Fitting an antibody to a SnoaL-like domain

A leucine on a target helix, ringed by hydrophobic side chains from the antibody, marks this site on a SnoaL-like domain-containing protein from the Asgard group. Every structure and binding outcome here comes from computation, not experiment.

Target: MNSADIDGVKKTLQIYFEGNKELDSKKILSVWDEDLKIISTEKTQGPPAWIEMEEYYRKEINNDMTQWGIEFDVITTDIFRNCASVRVDVKYRVGSRNFKETQFLHLLKKGDELIIYSKIFTCY

Starting antibody Fv: VH: EVQLVESGGGLVQPGGSLRLSCAASGFTVRKNIIHWVRQAPGKGLEWVASIILLIQFISYADSVKGRFTISADTSKNTAYLQMNSLRAEDTAVYYCARERYERESYSRTVTFYGMDYWGQGTLVTVSS VL: DIQMTQSPSSLSASVGDRVTITCRASQSVNNYLAWYQQKPGKAPKLLIYSASSLGSGVPSRFSGSRSGTDFTLTISSLQPEDFATYYCQQSYSNVLTFGQGTKVEIK

In silico complex, binder last:
């Protein structure tokens, strides 16, 4: 709503995006709550559906960094008082393969910082 | 008390597979970093892989990428190292170690406290 | 990868001597550097984290310091139980690297 709250969300997202681009766990840890919840819509059973998307995502990103690229597109930002809800569309490349996902991030104000408390995402 | 116990080591032929386990007690794997570090006979320490479950972050040494997979099961408080396509140069004692981290309340500073607890190690021998 | 170069590769010293081991990073690692002690047949033991912070239960004769990309582990008065191999390790990068080690022998 005010520019200080919008700037706070942008700063948190910038660090989150930089951490993912650089694969810097310290930057990522700096903006996530210790009780963070991450939920994916892609959990299913059976081949390849029995593969947890969490493990698949981590393996693909960390196993081939020779052609790593990631782009973030902030689609919506809704801020009210100490809360924010953000939709981010993500395109990333691991080696020769391209992936897309949509992330819904929820942020809470803790002290003067907005911190990511939950992430719900789907790959397509 | 904080304890890590590795298991699953043994003798395996080149090209074979082995799964190591690291059972943790006295802390939760979800809120810590778990590392695998190996040491070939008469050689120095070599980092292999790390997992930070909170943020779903995994990293591997180049020497094991594509062959090894680190994972963890929070319900069993246990980390794993799946080793495939094993080679003679993978022969080593494999340690798991935990590392604490903390984000300061008033800043975005994150401190890594070092690998303060290690298991006793499990020997993996890759030989024909 | 960030290379960590230790020197010397080995040294001999007497009980009570001041011992200095150095570690040079191939690029900046800020203060994300740790020192470990390892005795034969045992797992490593953390001595120093964040370049200069003493690990829990570590005797105060151990200290660490940083000058740019050069890091130093100092043992102010060597004790018989300090016979071991010492490793530096950086955690600035997502790819962690150890130095090659320094063996300290007691004369």
């Amino acid at each position: 709503m005010n520019s200080a709250d919008i700037d706070g969300v942008k700063k948190t997202l910038q660090i989150y995006f930089e951490g993912n681009k650089e694969l810097d766990s310290k930057k990522i840890l700096s903006v996530w709550d210790e009780d963070l919840k991450i939920i994916s819509t892609e959990k299913t059973q059976g081949p390849p559906a029995w593969i947890e998307m969490e493990e698949y995502y981590r393996k693909e990103i960390n196993n081939d960094m020779t052609q790593w690229g990631i782009e973030f597109d902030v689609i919506t930002t809704d801020i009210f008082r100490n809360c924010a809800s953000v939709r981010v569309d993500v395109k990333y490349r691991v080696g020769s393969r391209n992936f897309k996902e949509t992330q819904f991030l929820h942020l809470l104000k803790k002290g003067d910082e907005l911190i990511i408390y939950s992430k719900i995402f789907t790959c397509y | 008390e904080v304890q890590l116990v590795e298991s699953g080591g043994g003798l395996v032929q080149p090209g074979g597979s082995l799964r190591l386990s690291c059972a943790a007690s006295g802390f939760t794997v979800r809120k810590n970093i778990i590392h695998w570090v190996r040491q070939a006979p008469g050689k120095g320490l070599e980092w292999v892989a790390s997992i930070i479950l909170l943020i779903q972050f995994i990293s591997y040494a180049d020497s094991v990428k594509g062959r090894f997979t680190i994972s963890a099961d929070t319900s069993k408080n246990t980390a794993y190292l799946q080793m495939n396509s094993l080679r003679a140069e993978d022969t080593a004692v494999y340690y798991c170690a935990r590392e604490r981290y903390e984000r300061e309340s008033y800043s975005r500073t994150v401190t890594f406290y070092g690998m303060d607890y290690w298991g006793q190690g499990t020997l993996v021998t890759v030989s024909s | 990868d960030i290379q960590m170069t230790q020197s010397p590769s080995s040294l001999s010293a007497s009980v009570g001597d001041r011992v200095t081991i150095t570690c040079r990073a191939s690029q900046s690692v800020n203060n994300y550097l740790a020192w470990y002690q390892q005795k034969p047949g045992k797992a490593p033991k953390l001595l120093i984290y964040s370049a200069s912070s003493l690990g829990s239960g570590v005797p105060s004769r151990f200290s660490g310091s940083r000058s740019g990309t050069d890091f130093t582990l100092t043992i102010s008065s060597l004790q018989p139980e300090d016979f071991a191999t010492y490793y530096c390790q950086q955690s600035y990068s997502n790819v962690l690297t150890f130095g090659q080690g320094t063996k300290v022998e007691i004369k």

Numbering is sequential along each chain. Binder residues are marked VH or VL, and unmarked residues, such as that leucine, Leu29, belong to the target. Each design is built from, and compared with, the best design so far.

What do VH p.Ile52Leu and VL p.Tyr32Gly do to the starting design?

Result: The pair is computed to be strongly unfavorable. VH Ile52 in CDR-H2 originally rests on Leu29, and VL Tyr32 in CDR-L1 on Lys26. The variant cannot be placed reliably, and either the reshaped side chain or the missing ring could be responsible.

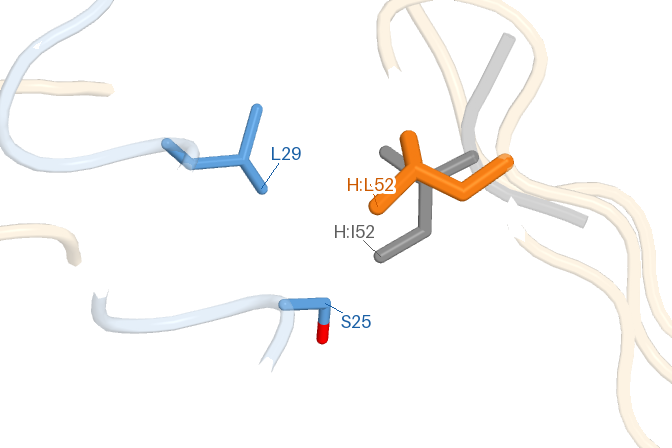
VH p.Ile52Leu near Ser25 and Leu29, with the old side chain gray, the new one orange and target residues blue. These views use one predicted model apiece and draw its polar contacts as dashes; the text counts only contacts that most of the models share.

How does VH p.Ile51Leu fare with VH p.Ile52Asp?

Result: It is computed to be unfavorable. Beforehand, VH Ile51 only grazes Arg58 while VH Ile52 meets Leu29; afterwards, the binding arrangement is uncertain. A carboxylate beside leucine is plausibly costly, though neither swap is isolated.

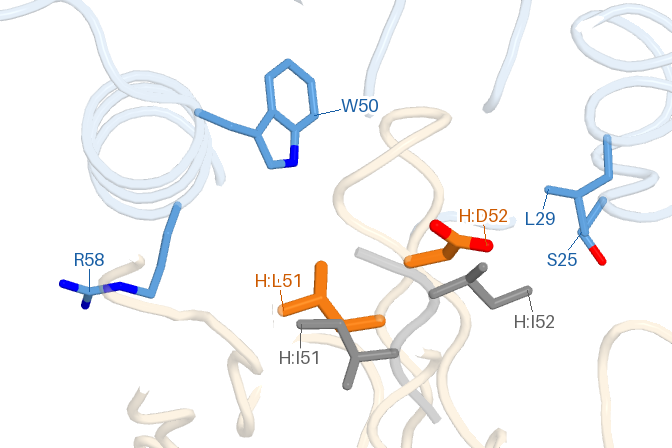
VH p.Ile52Asp and VH p.Ile51Leu with Ser25, Leu29, Trp50 and Arg58.

What follows from VH p.Ile55Val, VH p.Gln56Glu and VH p.Tyr101Thr?

Result: The computed effect is about neutral, so the starting design stays. VH Val55 keeps Ile28, Leu29 and Trp32 but loses Ser25. VH Glu56 still meets Ile38, without glutamine's hydrogen bond to Glu54, and VH Thr101 gives up Leu29. A new contact between VH Lys65 and Asn62 may partly offset these losses.

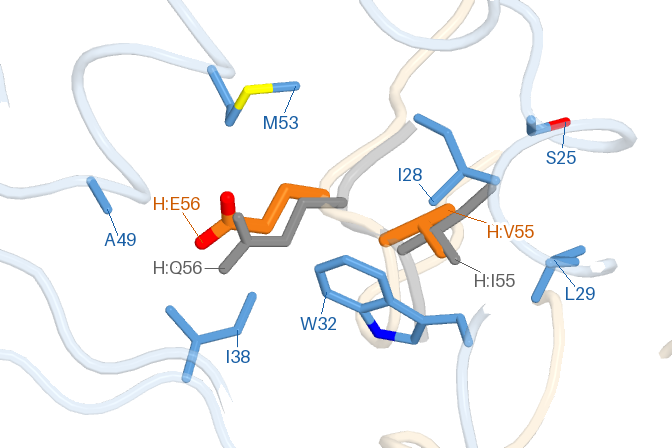
VH p.Ile55Val and VH p.Gln56Glu with Ser25, Ile28, Leu29, Trp32 and Ile38.

What if VH p.Ile55Val comes with VH p.Arg103Ser and VH p.Arg108Leu?

Result: This design is computed to be unfavorable, with no dependable geometry. In the original CDR-H3, VH Arg103 lies against Ser30 and Ile115, while VH Arg108 hydrogen-bonds to Thr12 and forms a salt bridge with Glu113. Serine's short reach and leucine's lack of a polar tip may both matter.

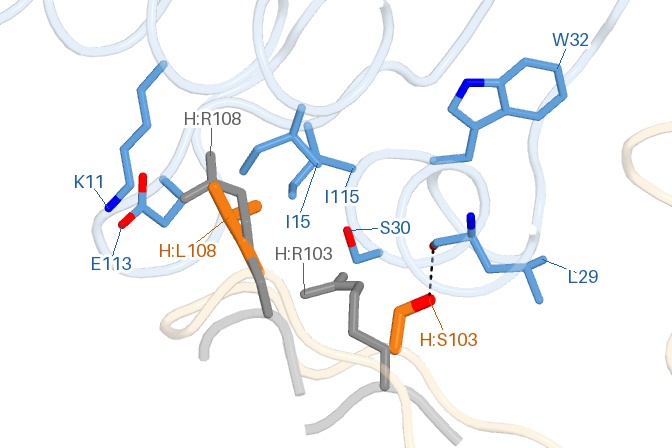
VH p.Arg108Leu and VH p.Arg103Ser with Ile15, Ser30, Glu113 and Ile115.

How does the site take VH p.Ile51Val, VH p.Ile52Tyr and VH p.Leu54Tyr?

Result: Together they are computed to be strongly unfavorable. The old side chains brush Arg58, cover Leu29 and lean on Glu34, respectively. The tyrosines may be too bulky here, but no trustworthy model of the complex emerges to check this.

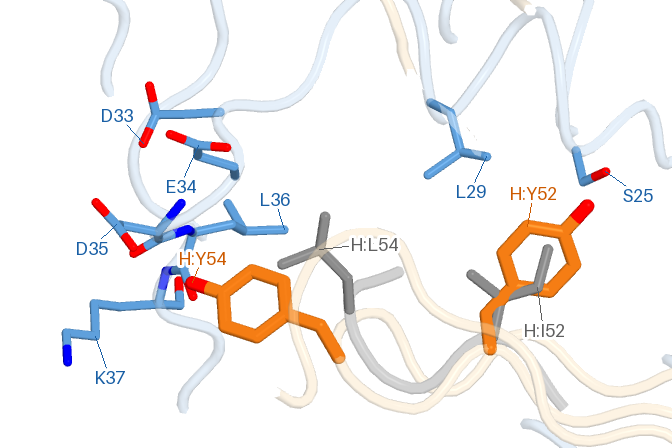
VH p.Leu54Tyr and VH p.Ile52Tyr, laid onto the earlier design's pose, near Leu29, Glu34 and Leu36.

What does VH p.Ile55Val do alone?

Result: It is computed to be roughly neutral and is not kept. Ser25 again drops away while Ile28, Leu29 and Trp32 stay covered, suggesting that this hydrophobic patch accepts either branched side chain. The earlier loss alongside the arginine swaps therefore probably stems from one or both of those.

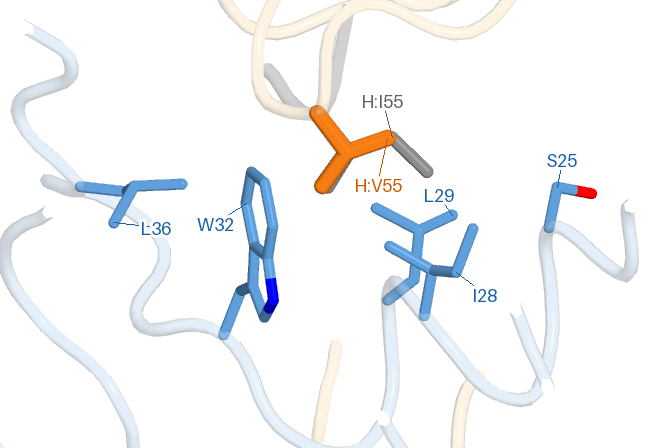
VH p.Ile55Val with Ser25, Ile28, Leu29 and Trp32.

What happens with VH p.Tyr101Arg and VH p.Ser105Arg in CDR-H3?

Result: The pair is computed to be favorable, and both carry forward. VH Arg101 preserves tyrosine's contact with Leu29 and adds a salt bridge to Glu34. VH Arg105 just brushes Lys110, where serine has no steady partner. Elsewhere, the VH Arg103 backbone hydrogen-bonds to Glu34, VH Gln56 reaches Trp50, and VH Lys65 meets Asn62. Arginine's aliphatic stem and charged tip suit a leucine beside a glutamate, a plausible explanation that no single swap tests.

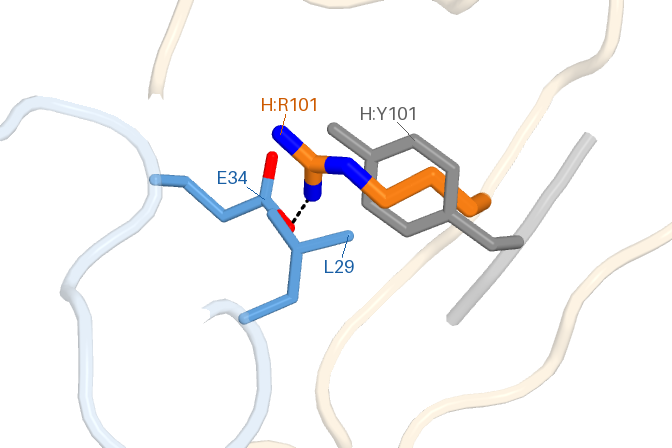
VH p.Tyr101Arg with Leu29 and Glu34.

How do VH p.Phe57Tyr and VL p.Ser91Val fare?

Result: The design is computed to be strongly unfavorable. VH Tyr57 retains Leu23 and Ser25, adding contact with Arg58 and a hydrogen bond to the Leu23 backbone, and VL Tyr92 settles against Lys26. However, VL Val91 loses serine's backbone hydrogen bond to Lys26, and the links from VH Arg101 and VH Arg103 to Glu34 disappear. These losses seem to outweigh the gains.

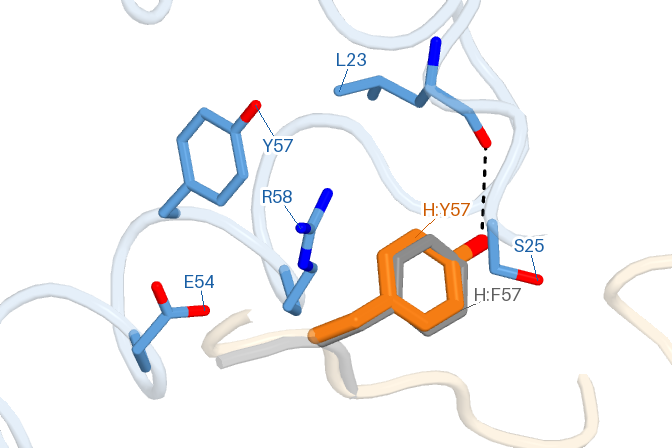
VH p.Phe57Tyr with the target's Leu23, Ser25, Tyr57 and Arg58.

What is the effect of VH p.Arg30Gly in CDR-H1?

Result: The swap is computed to be unfavorable. Arginine hydrogen-bonds to the Leu36 backbone, whereas glycine makes no lasting contact. This stretch of target backbone appears to reward a long hydrogen-bond donor.

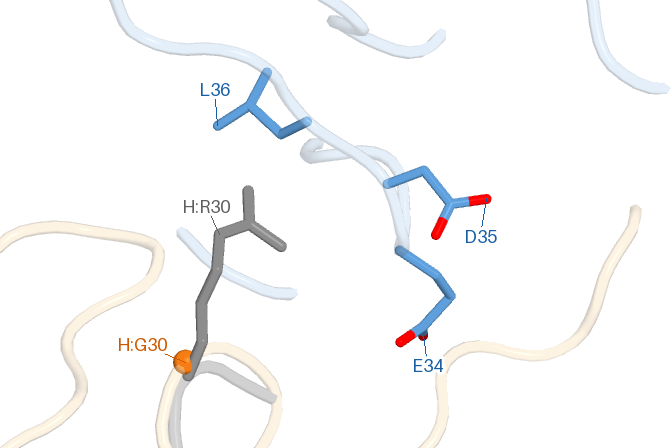
VH p.Arg30Gly with Glu34, Asp35 and Leu36.

What comes of VH p.Tyr106Ile with VL p.Tyr32Phe?

Result: The combination is computed to be unfavorable. VH Tyr106 lies across Lys110 and Gly111, but isoleucine only skims Glu113. VL Phe32 keeps the Lys26 contact, so losing the flat VH ring is the likelier cause, although the missing VL hydroxyl could contribute.

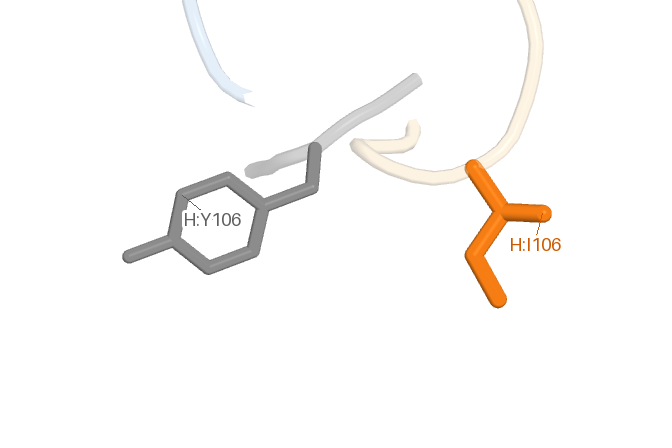
VH p.Tyr106Ile, with the old binder laid onto the new pose and no target residue close enough to draw.

And VH p.Phe57Leu with VH p.Phe112Leu?

Result: These swaps are computed to be unfavorable. VH Leu57 still meets Leu23 and Ser25. VH Phe112 spans Lys26 and Leu29, whereas its replacement scarcely reaches Lys26, and VH Arg108 also parts from Lys11. Thinner cover over Leu29 may account for the decline.

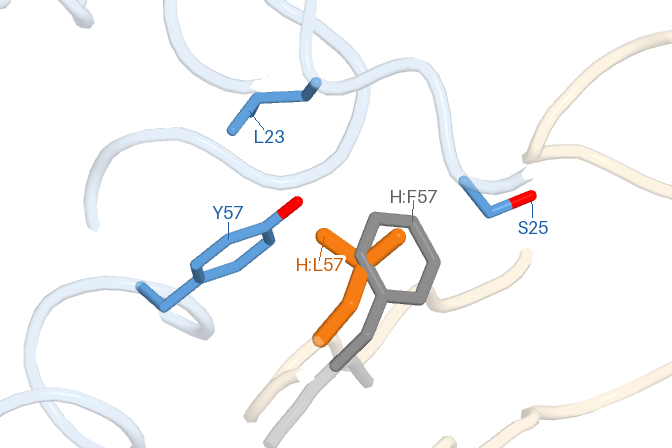
VH p.Phe57Leu with the target's Leu23, Ser25 and Tyr57.

What does VH p.Gln56Tyr do in CDR-H2?

Result: It is computed to be favorable and joins the best design so far. Glutamine touches Trp50, while tyrosine extends over Ile51 too. VH Ile58 also gains contact with Glu55, and framework VH Thr69 hydrogen-bonds to Lys59. A broad ring probably fits this hydrophobic part of the helix better than an amide.

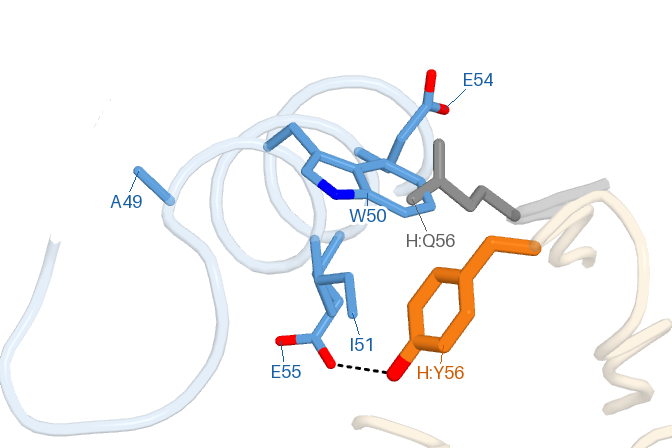
VH p.Gln56Tyr with Trp50, Ile51, Glu54 and Glu55.

How do VH p.Asn32Ser, VH p.Leu53Pro and VH p.Arg108Lys work together?

Result: The trio is computed to be favorable, and all are kept. VH position 32 has no steady contact either way, and VH Pro53 lightly touches Trp50, unlike leucine. VH Lys108 preserves the Thr12 hydrogen bond and Glu113 salt bridge, adds Val31, and avoids arginine's close approach to Lys11. Reduced repulsion may help, as might a loop stiffened by proline, but the swaps share the credit. The gain comes despite VH Arg103 losing its backbone bond to Glu34.

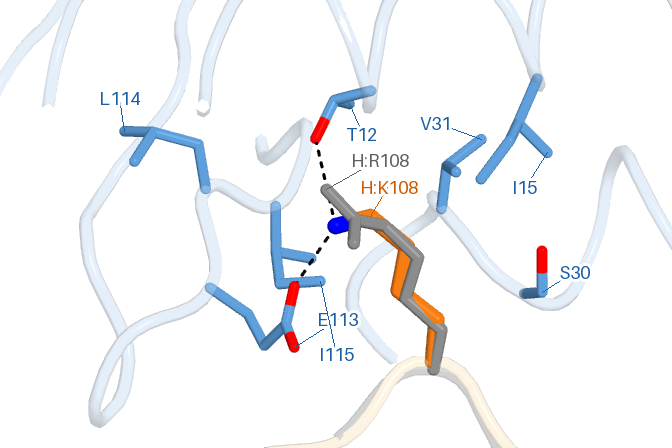
VH p.Arg108Lys with Thr12, Ile15, Ser30, Val31 and Glu113.

What follows from VH p.Arg30Tyr and VH p.Ser107Ile?

Result: The pair is computed to be strongly unfavorable. VH Arg30 by now hydrogen-bonds to the backbones of Glu34 and Leu36, while VH Ser107 merely grazes Glu113. The variant's placement is unresolved, but tyrosine, like glycine, probably cannot reproduce arginine's bonds; the isoleucine may also interfere.

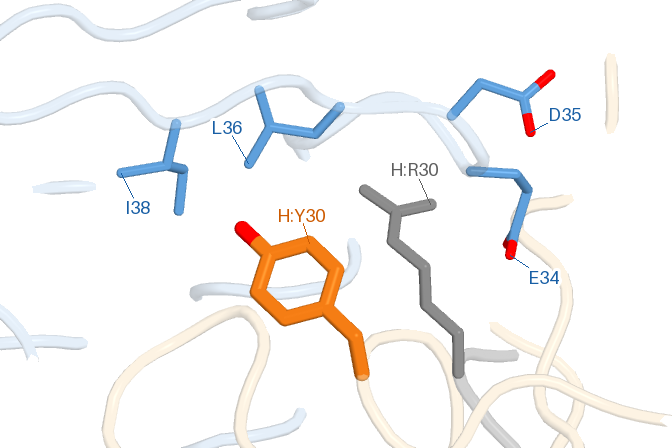
VH p.Arg30Tyr with Glu34, Asp35, Leu36 and Ile38.

The overall best design carries the VH swaps p.Asn32Ser, p.Leu53Pro, p.Gln56Tyr, p.Tyr101Arg, p.Ser105Arg and p.Arg108Lys. It is computed to be far more favorable than the start, with a confidently modelled interface.

Final design: VH: EVQLVESGGGLVQPGGSLRLSCAASGFTVRKSIIHWVRQAPGKGLEWVASIIPLIYFISYADSVKGRFTISADTSKNTAYLQMNSLRAEDTAVYYCARERRERERYSKTVTFYGMDYWGQGTLVTVSS VL: DIQMTQSPSSLSASVGDRVTITCRASQSVNNYLAWYQQKPGKAPKLLIYSASSLGSGVPSRFSGSRSGTDFTLTISSLQPEDFATYYCQQSYSNVLTFGQGTKVEIK

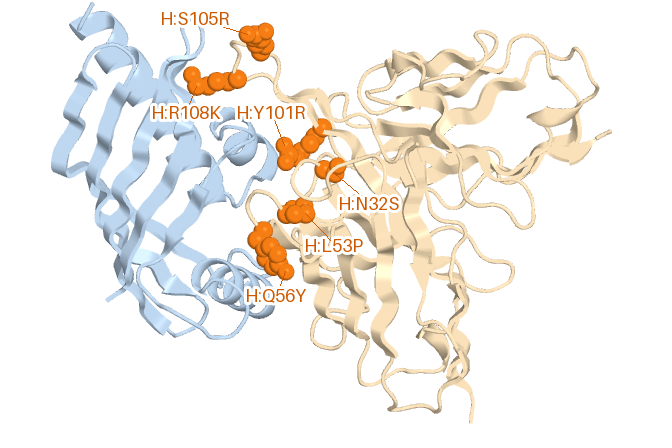
The final complex, with the target pale blue, the binder pale orange and side chains that differ from the start as orange spheres.

The predictions favor hydrophobic cover around Leu29, from VH Ile52, VH Phe112 and isoleucine or valine at VH 55. Nearby they favor long, positive side chains: VH Arg30 for the backbone of Glu34 and Leu36 and, judging from combined swaps, VH Arg101 for Glu34 and VH Lys108 for Thr12 and Glu113. Tyrosine suits VH 56, against Trp50 and Ile51, and probably VH 106, against Lys110 and Gly111.

They argue against removing VH Arg30. Less certainly, because the swaps come in groups, they also discourage altering VH Ile52, shrinking the contacting rings, making VH 108 nonpolar, and disturbing the hold of VL Tyr32 and VL Ser91 on Lys26.